Designing a minibinder against a Methylobacterium FixH family protein

The site on this FixH family protein from Methylobacterium poses a mixed chemical problem. Its strands and loops present hydrophobic side chains next to charged ones, along with exposed backbone groups. A binder has to cover the oily surface while giving partners to the polar groups it takes away from water.

The target sequence, possibly a single domain of the protein: MGTGVALASSFSRGSSDPYAFELVEREVKQGYGTTILVRLVDERTGKVVPDAVLFISRIDMSPHGMAAMTAPLELQADTMPGYYRFETDLSMEGAWALTLAAKIPGHPNPIQRRLVLQAVP

The starting minibinder, 77 residues long: MKSDDEIEDIILKFFKKAQEKRAKGKEFTIDEIVQLIMDEFGLTSEDDRSKVMNVLIERFGFSPDEEEYYVLNIPLQ

Modelled complex:
């Protein structure tokens, strides 16, 4: 039952969409003022998607079972289309999950992805 | 009375502002997001409010559960 529900959500959203968020670097420093850079890529062409509108961003320690441990994300001014740069304060080393959602104009479904990055010393 | 497509365009413009300016992430319920959008664009009718809510749910994938929190990057100054 639960597996079927999760599969249906992934199937209706993921199977028809060639778009993926990518971390530019999967390891970032633990501490204040850490930069996280992501881009949205069309996997059919390998090119960034320059016109998507980001509307959800969240980072938390759910990979360590601590989903309530969040960190601030400050989206920086977009000077490179298709890239999204955040400043954050990562209080702990370890795995953090970054959940992002964007809407591509003219595309019927939002793109939502969960990325795991490592906060290192 | 605004169409669903016009409401979607309004919502996209609302979120696009965060991509053009520095914006802080903050936690919001879906009701709070609806209100922020209404305030930004001067919408006041209950019909518009219902359409904003429905478009967020149907086209952006927000949950109607008021206990859910979403972190948005929007200009809040």
């Amino acid at each position: 039952m639960g597996t079927g529900v999760a599969l249906a959500s992934s199937f209706s959203r993921g199977s028809s969409d060639p778009y993926a968020f990518e971390l530019v670097e999967r390891e970032v420093k633990q501490g204040y003022g850490t930069t996280i850079l992501v881009r949205l890529v069309d996997e059919r062409t390998g090119k960034v998607v320059p016109d998507a509108v980001l509307f959800i961003s969240r980072i938390d320690m759910s990979p360590h079972g601590m989903a309530a441990m969040t960190a601030p994300l400050e989206l920086q001014a977009d000077t490179m289309p298709g890239y999204y740069r955040f400043e954050t304060d990562l209080s702990m080393e370890g795995a953090w999950a970054l959940t992002l959602a964007a809407k591509i104009p003219g595309h019927p479904n939002p793109i939502q992805r969960r990325l795991v990055l490592q906060a290192v010393p | 009375m605004k169409s669903d497509d016009e409401i979607e365009d309004i919502i996209l413009k609302f979120f696009k502002k965060a991509q053009e300016k520095r914006a802080k992430g903050k936690e919001f319920t879906i009701d709070e997001i609806v209100q922020l959008i209404m305030d930004e664009f001067g919408l006041t009718s209950e019909d518009d409010r219902s359409k904003v809510m429905n478009v967020l749910i149907e086209r952006f994938g927000f949950s109607p559960d008021e206990e859910e929190y979403y972190v948005l990057n929007i200009p809040l100054q």

Nothing here is measured, and every structure and effect is a computed prediction. Each variant is made from the baseline, the best design so far, and compared with it.

1. Problem: What do M38A, in the binder's second helix, and P75L, in its second strand, do together? Solution: The variant is predicted to bind more tightly and becomes the baseline. Neither position has a steady target contact before or after, but binder Asn73 gains a hydrogen bond to the backbone of target Leu73. Removing proline restores a backbone NH and may let the strand settle, though neither replacement can be credited alone.

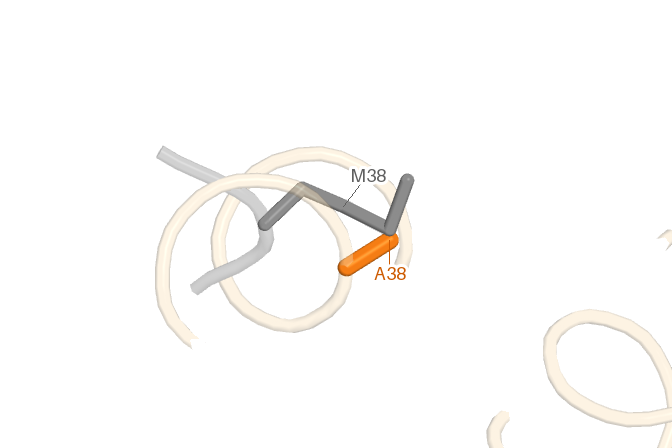
Close-up of M38A, with no target residue near enough to draw; close-ups show the old side chain in gray, the new one in orange and target residues in blue. In every panel, a dashed line is a polar contact in that particular model; the text follows the consensus of the predictions, so the two can differ.

2. Problem: How does the binder respond to K16R in its first helix and E67D in a loop? Solution: Predicted affinity is about the same, so the baseline stays. Binder Arg16 rests against target Val53 as the lysine does, and position 67 has no lasting contact either way. Both replacements conserve charge, and the carbon stem of either basic side chain can cover a valine.

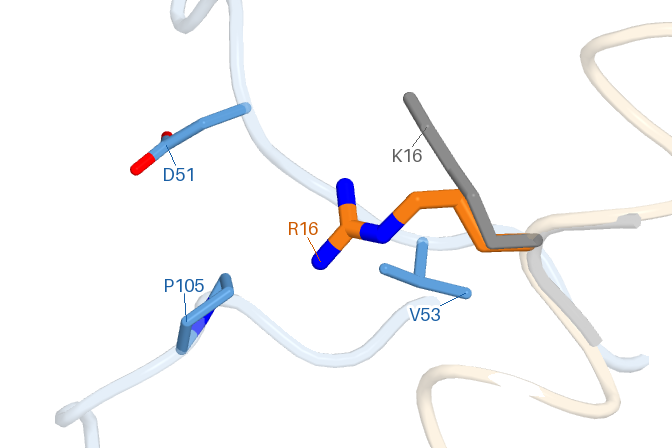
Close-up of K16R with target Asp51, Val53 and Pro105.

3. Problem: What follows from A23G in the binder's first strand, with S63D in a loop? Solution: The modelled interface is essentially no better or worse, and the baseline is kept. Binder Ala23 makes a backbone hydrogen bond with target Leu75, whereas the more flexible glycine only brushes Glu74 and Leu75. Position 63 loses its faint touch on target Ala6. New hydrogen bonds, from binder Arg22 to target Gln76 and between the backbones of binder Tyr70 and target Ser57, may offset the losses.

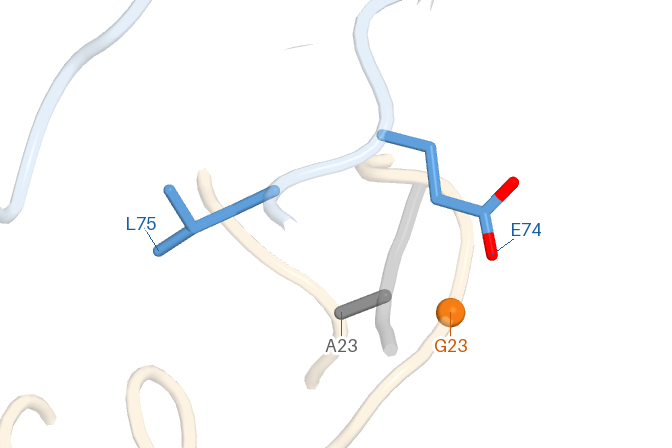
Close-up of A23G with target Glu74 and Leu75.

4. Problem: What happens with F15I in the binder's first helix and F60L in its third? Solution: The modelled interface deteriorates sharply, and the pair is dropped. In the baseline, both binder phenylalanines press on target Phe55, and Phe60 also lies against target Lys103. With smaller aliphatic side chains, the binder cannot be placed with confidence. The rings probably form a hydrophobic anchor, although this variant cannot separate their contributions.

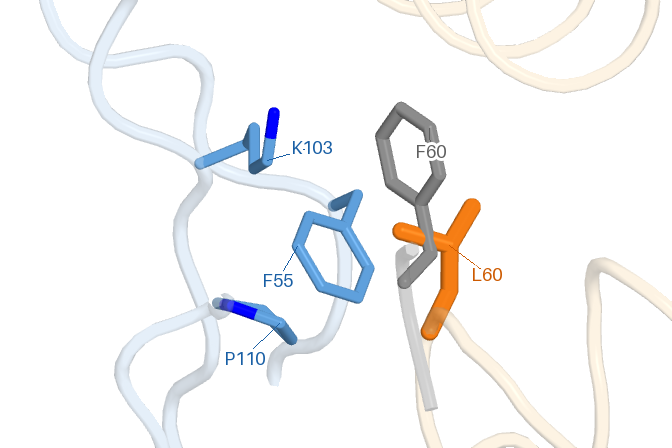
Close-up of F60L with target Phe55, Lys103 and Pro110.

5. Problem: How does the design fare with L12R in the first helix and R22N in the following loop? Solution: It is predicted to bind far more weakly and is set aside. Binder Leu12 covers target Val53 and Lys103, while arginine keeps only the lysine contact, bringing like charges together. Binder Arg22 forms salt bridges with target Glu74 and Glu87; asparagine instead touches Gln76 and hydrogen-bonds to the Ala77 backbone. Lost hydrophobic cover and lost charge pairing could each contribute.

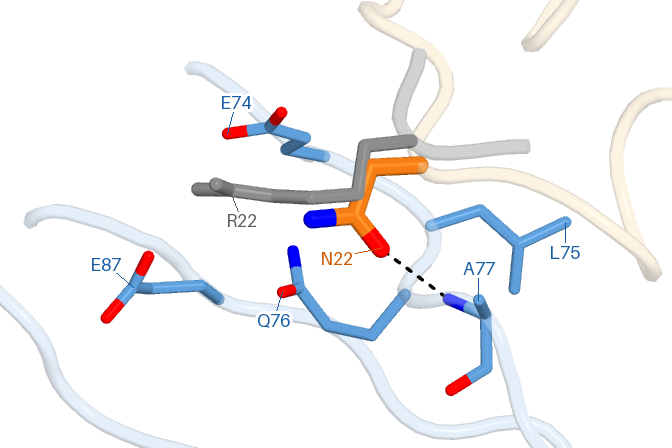
Close-up of R22N with target Glu74, Leu75, Gln76, Ala77 and Glu87.

6. Problem: What is the effect of Q19Y in the binder's first helix? Solution: Expected affinity hardly changes, and the baseline stands. Binder Gln19 hydrogen-bonds to the backbone of target Leu54 and leans on Tyr84. The bulkier tyrosine lies along target Phe55, Ile56 and Ser57, bonding to the backbone there, and the whole binder shifts. The backbone pairing of binder Ala23 and Gly25 with the target is lost, though Ala23 now pairs with target Leu73. New salt bridges, from binder Glu8 to target Lys103 and binder Arg22 to target Asp89, may help balance the exchange.

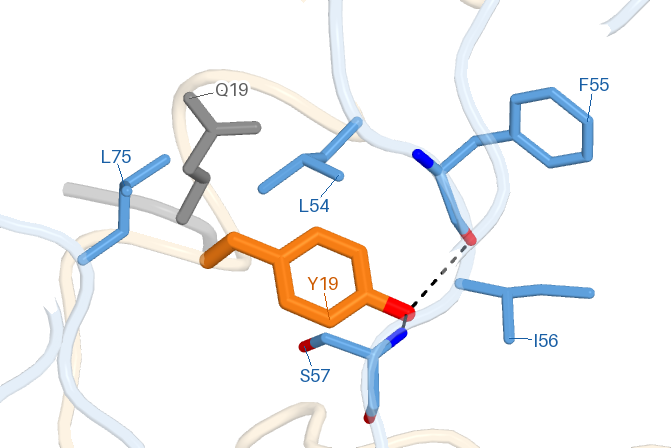
Close-up of Q19Y, with the old binder laid onto the new pose, showing target Leu54, Phe55, Ile56, Ser57 and Leu75.

7. Problem: And what of Q19N at the same position? Solution: Predicted binding stays roughly level, leaving the baseline in place. The shorter amide keeps the hydrogen bond to the target Leu54 backbone and touches Leu75 instead of Tyr84. Hydrogen bonds from binder Ala23 to target Leu75 and binder Asn73 to target Ser57 disappear without evident cost. Every side chain seen at position 19 can hydrogen-bond to the target backbone, which may explain its tolerance.

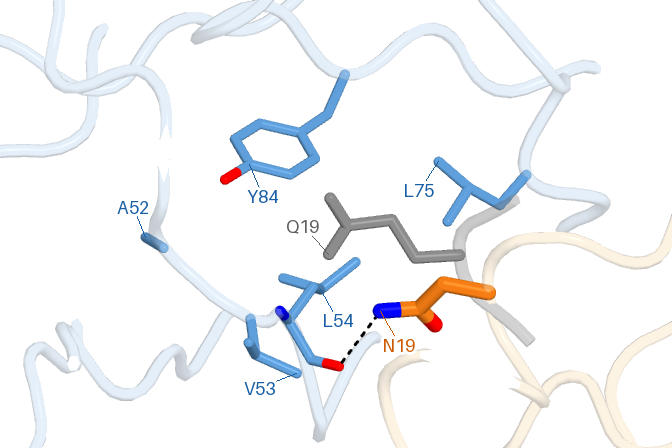
Close-up of Q19N with target Ala52, Val53, Leu54, Leu75 and Tyr84.

8. Problem: What comes of combining R22Q in the binder's loop with F60L in its third helix? Solution: The pair is expected to reduce affinity and is not kept. Neutral Gln22 loses the salt bridges to target Glu74 and Glu87. Binder Leu60 still meets target Phe55 and Lys103, although neighbouring binder Arg59 loses its backbone hydrogen bond to Lys103. Leucine can therefore occupy this spot, suggesting that F15I contributes to the collapse of variant 4. How the present loss divides between the replacements is unknown.

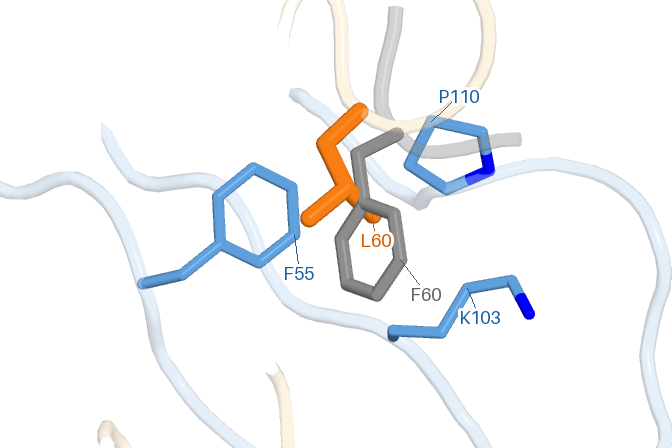
Close-up of F60L with target Phe55, Lys103 and Pro110.

9. Problem: What does F60A do by itself in the third helix? Solution: The binder is predicted to bind much more weakly, so phenylalanine stays. No reliable bound arrangement emerges. A methyl group presumably cannot fill the space that the ring occupies against target Phe55 and the carbon stem of Lys103.

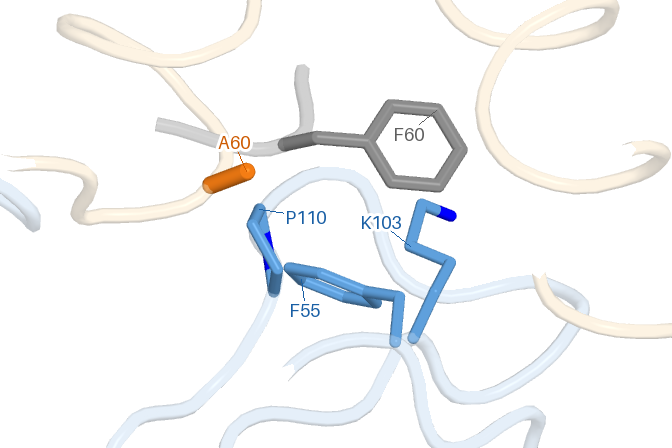
Close-up of F60A with target Phe55, Lys103 and Pro110.

10. Problem: How does E20Y, in the binder's first helix, affect the complex? Solution: The modelled interface deteriorates, and the baseline is retained. Binder Glu20 only grazes target Ala77, while tyrosine spreads over Leu75, Gln76 and Ala77. The binder shifts, and its Ala23 and Gly25 lose their backbone bonds to target Leu75 and Leu73. The ring seems to gain surface at the expense of strand pairing, without the compensating polar contacts of variant 6.

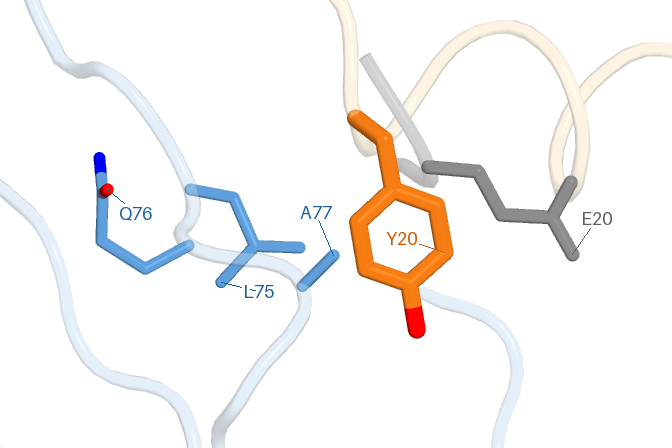
Close-up of E20Y, with the old binder laid onto the new pose, showing target Leu75, Gln76 and Ala77.

11. Problem: What is the result of R22I alone in the binder's loop? Solution: This variant is predicted to bind more weakly and is discarded. Isoleucine touches target Ala77 but cannot pair with Glu74 or Glu87, and the backbone bonds of binder Ala23 and Gly25 also vanish. As a lone replacement, it points to a need for arginine here, probably because its long, positive side chain suits the acidic patch and steadies the adjoining strand.

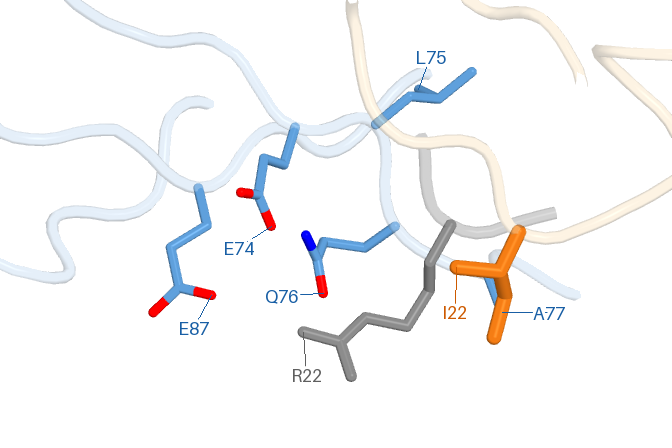
Close-up of R22I with target Glu74, Leu75, Gln76, Ala77 and Glu87.

12. Problem: What happens when Q19N in the first helix accompanies R22Y in the loop? Solution: Together they are expected to reduce affinity, and neither is carried forward. Binder Asn19 keeps the bond to the target Leu54 backbone. Binder Tyr22 lies against target Glu74 but forms no salt bridge. Since Q19N alone changes little, the loss of arginine is the likelier cause; touching the glutamate apparently does not substitute for matching its charge.

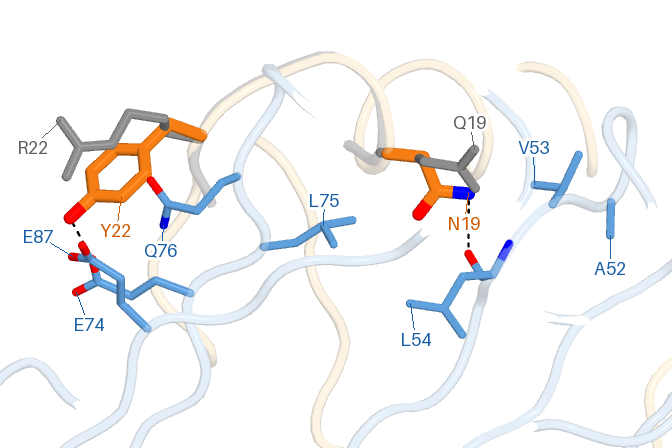
Close-up of Q19N and R22Y with target Ala52, Val53, Leu54, Glu74, Leu75, Gln76 and Glu87.

13. Problem: How does F60Q in the binder's third helix fare? Solution: The modelled interface deteriorates severely, and the baseline holds. As with alanine, the binder finds no dependable position. Glutamine has more bulk, but its polar amide is probably a poor partner for target Phe55. Position 60 appears to need both size and hydrophobicity.

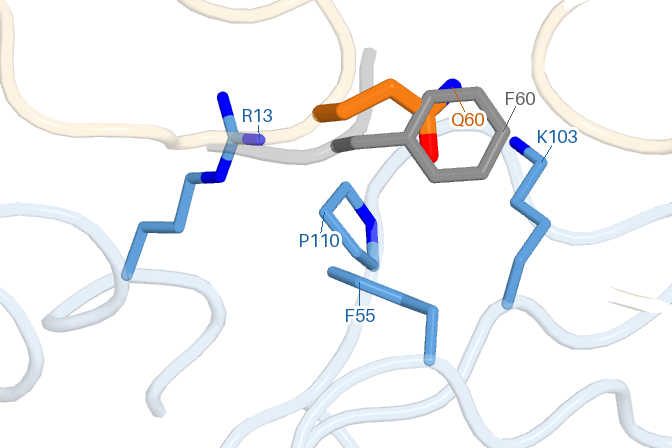
Close-up of F60Q with target Arg13, Phe55, Lys103 and Pro110.

14. Problem: What does L72V do in the binder's second strand? Solution: The replacement is expected to enhance affinity, and this variant becomes the baseline. Both side chains make only glancing contact with target Phe55 and Ile56, so the contacts do not explain the gain. Valine branches at its beta carbon and favors strands, which may help hold this segment in shape.

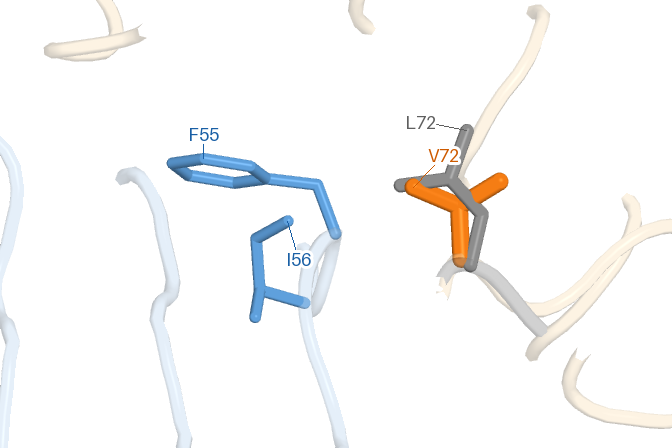
Close-up of L72V with target Phe55 and Ile56.

15. Problem: What is the effect of R59F in the binder's third helix? Solution: The variant is predicted to bind more weakly, so arginine remains. The backbone hydrogen bond from position 59 to target Lys103 survives, as it needs no particular side chain. The contacts offer no explanation for the decline.

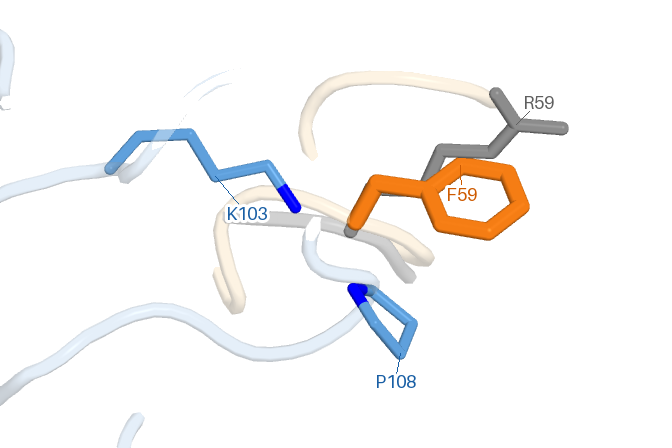
Close-up of R59F with target Lys103 and Pro108.

16. Problem: How does the design respond to F28K in its first strand? Solution: It is predicted to bind far more tightly and becomes the baseline. Neither side chain has a steady target contact. Elsewhere, binder Asn73 gives up its contact with target Leu75 to lie against Phe55 and pair with its backbone, while binder Gln19 trades target Val53 for Leu75. The effect appears indirect, perhaps because lysine prefers water and lets the binder's strands sit differently.

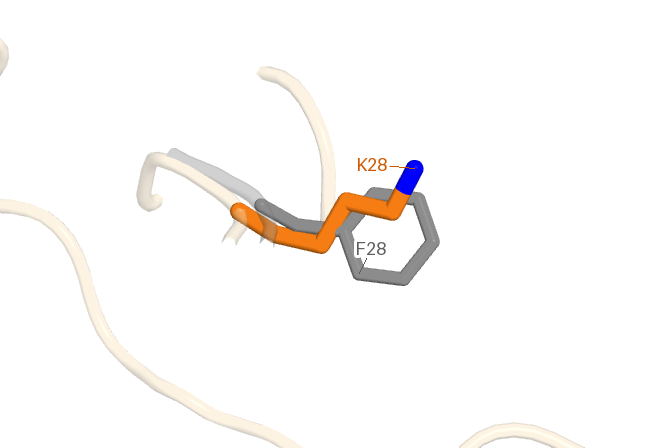
Close-up of F28K, with no target residue near enough to draw.

Variant 16 is the best design overall, carrying M38A, P75L, L72V and F28K. Its interface is modelled with confidence, and it is predicted to bind far more tightly than the starting design.

Its sequence: MKSDDEIEDIILKFFKKAQEKRAKGKEKTIDEIVQLIADEFGLTSEDDRSKVMNVLIERFGFSPDEEEYYVVNILLQ

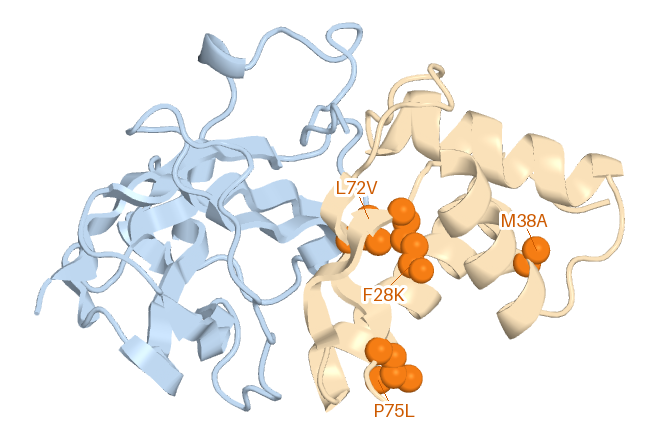
The whole final complex, with the target in pale blue, the binder in pale orange and side chains that differ from the start as orange spheres.

The predictions favor a hydrophobic centre around target Phe55, supplied by binder Phe15, Phe60 and Phe62, with Leu12 covering target Val53 and Lys103. Position 60 has the clearest need for a large nonpolar side chain. Beside this centre, binder Ala23 and Gly25 pair with the backbone of target Leu75 and Leu73, and binder Val71 and Asn73 with target Ser57 and Phe55. Position 19 accepts several hydrogen-bonding side chains, and position 16 either lysine or arginine.

Arginine is favored at position 22, although its salt bridges are not among the final model's contacts, where binder Glu27 pairs with target Arg58. The predictions argue against small or polar residues at 60, neutral ones at 22, tyrosine at 20 and phenylalanine at 59. They favor keeping the central contacts intact while adjusting positions with little or no target contact, which is where every predicted gain arises.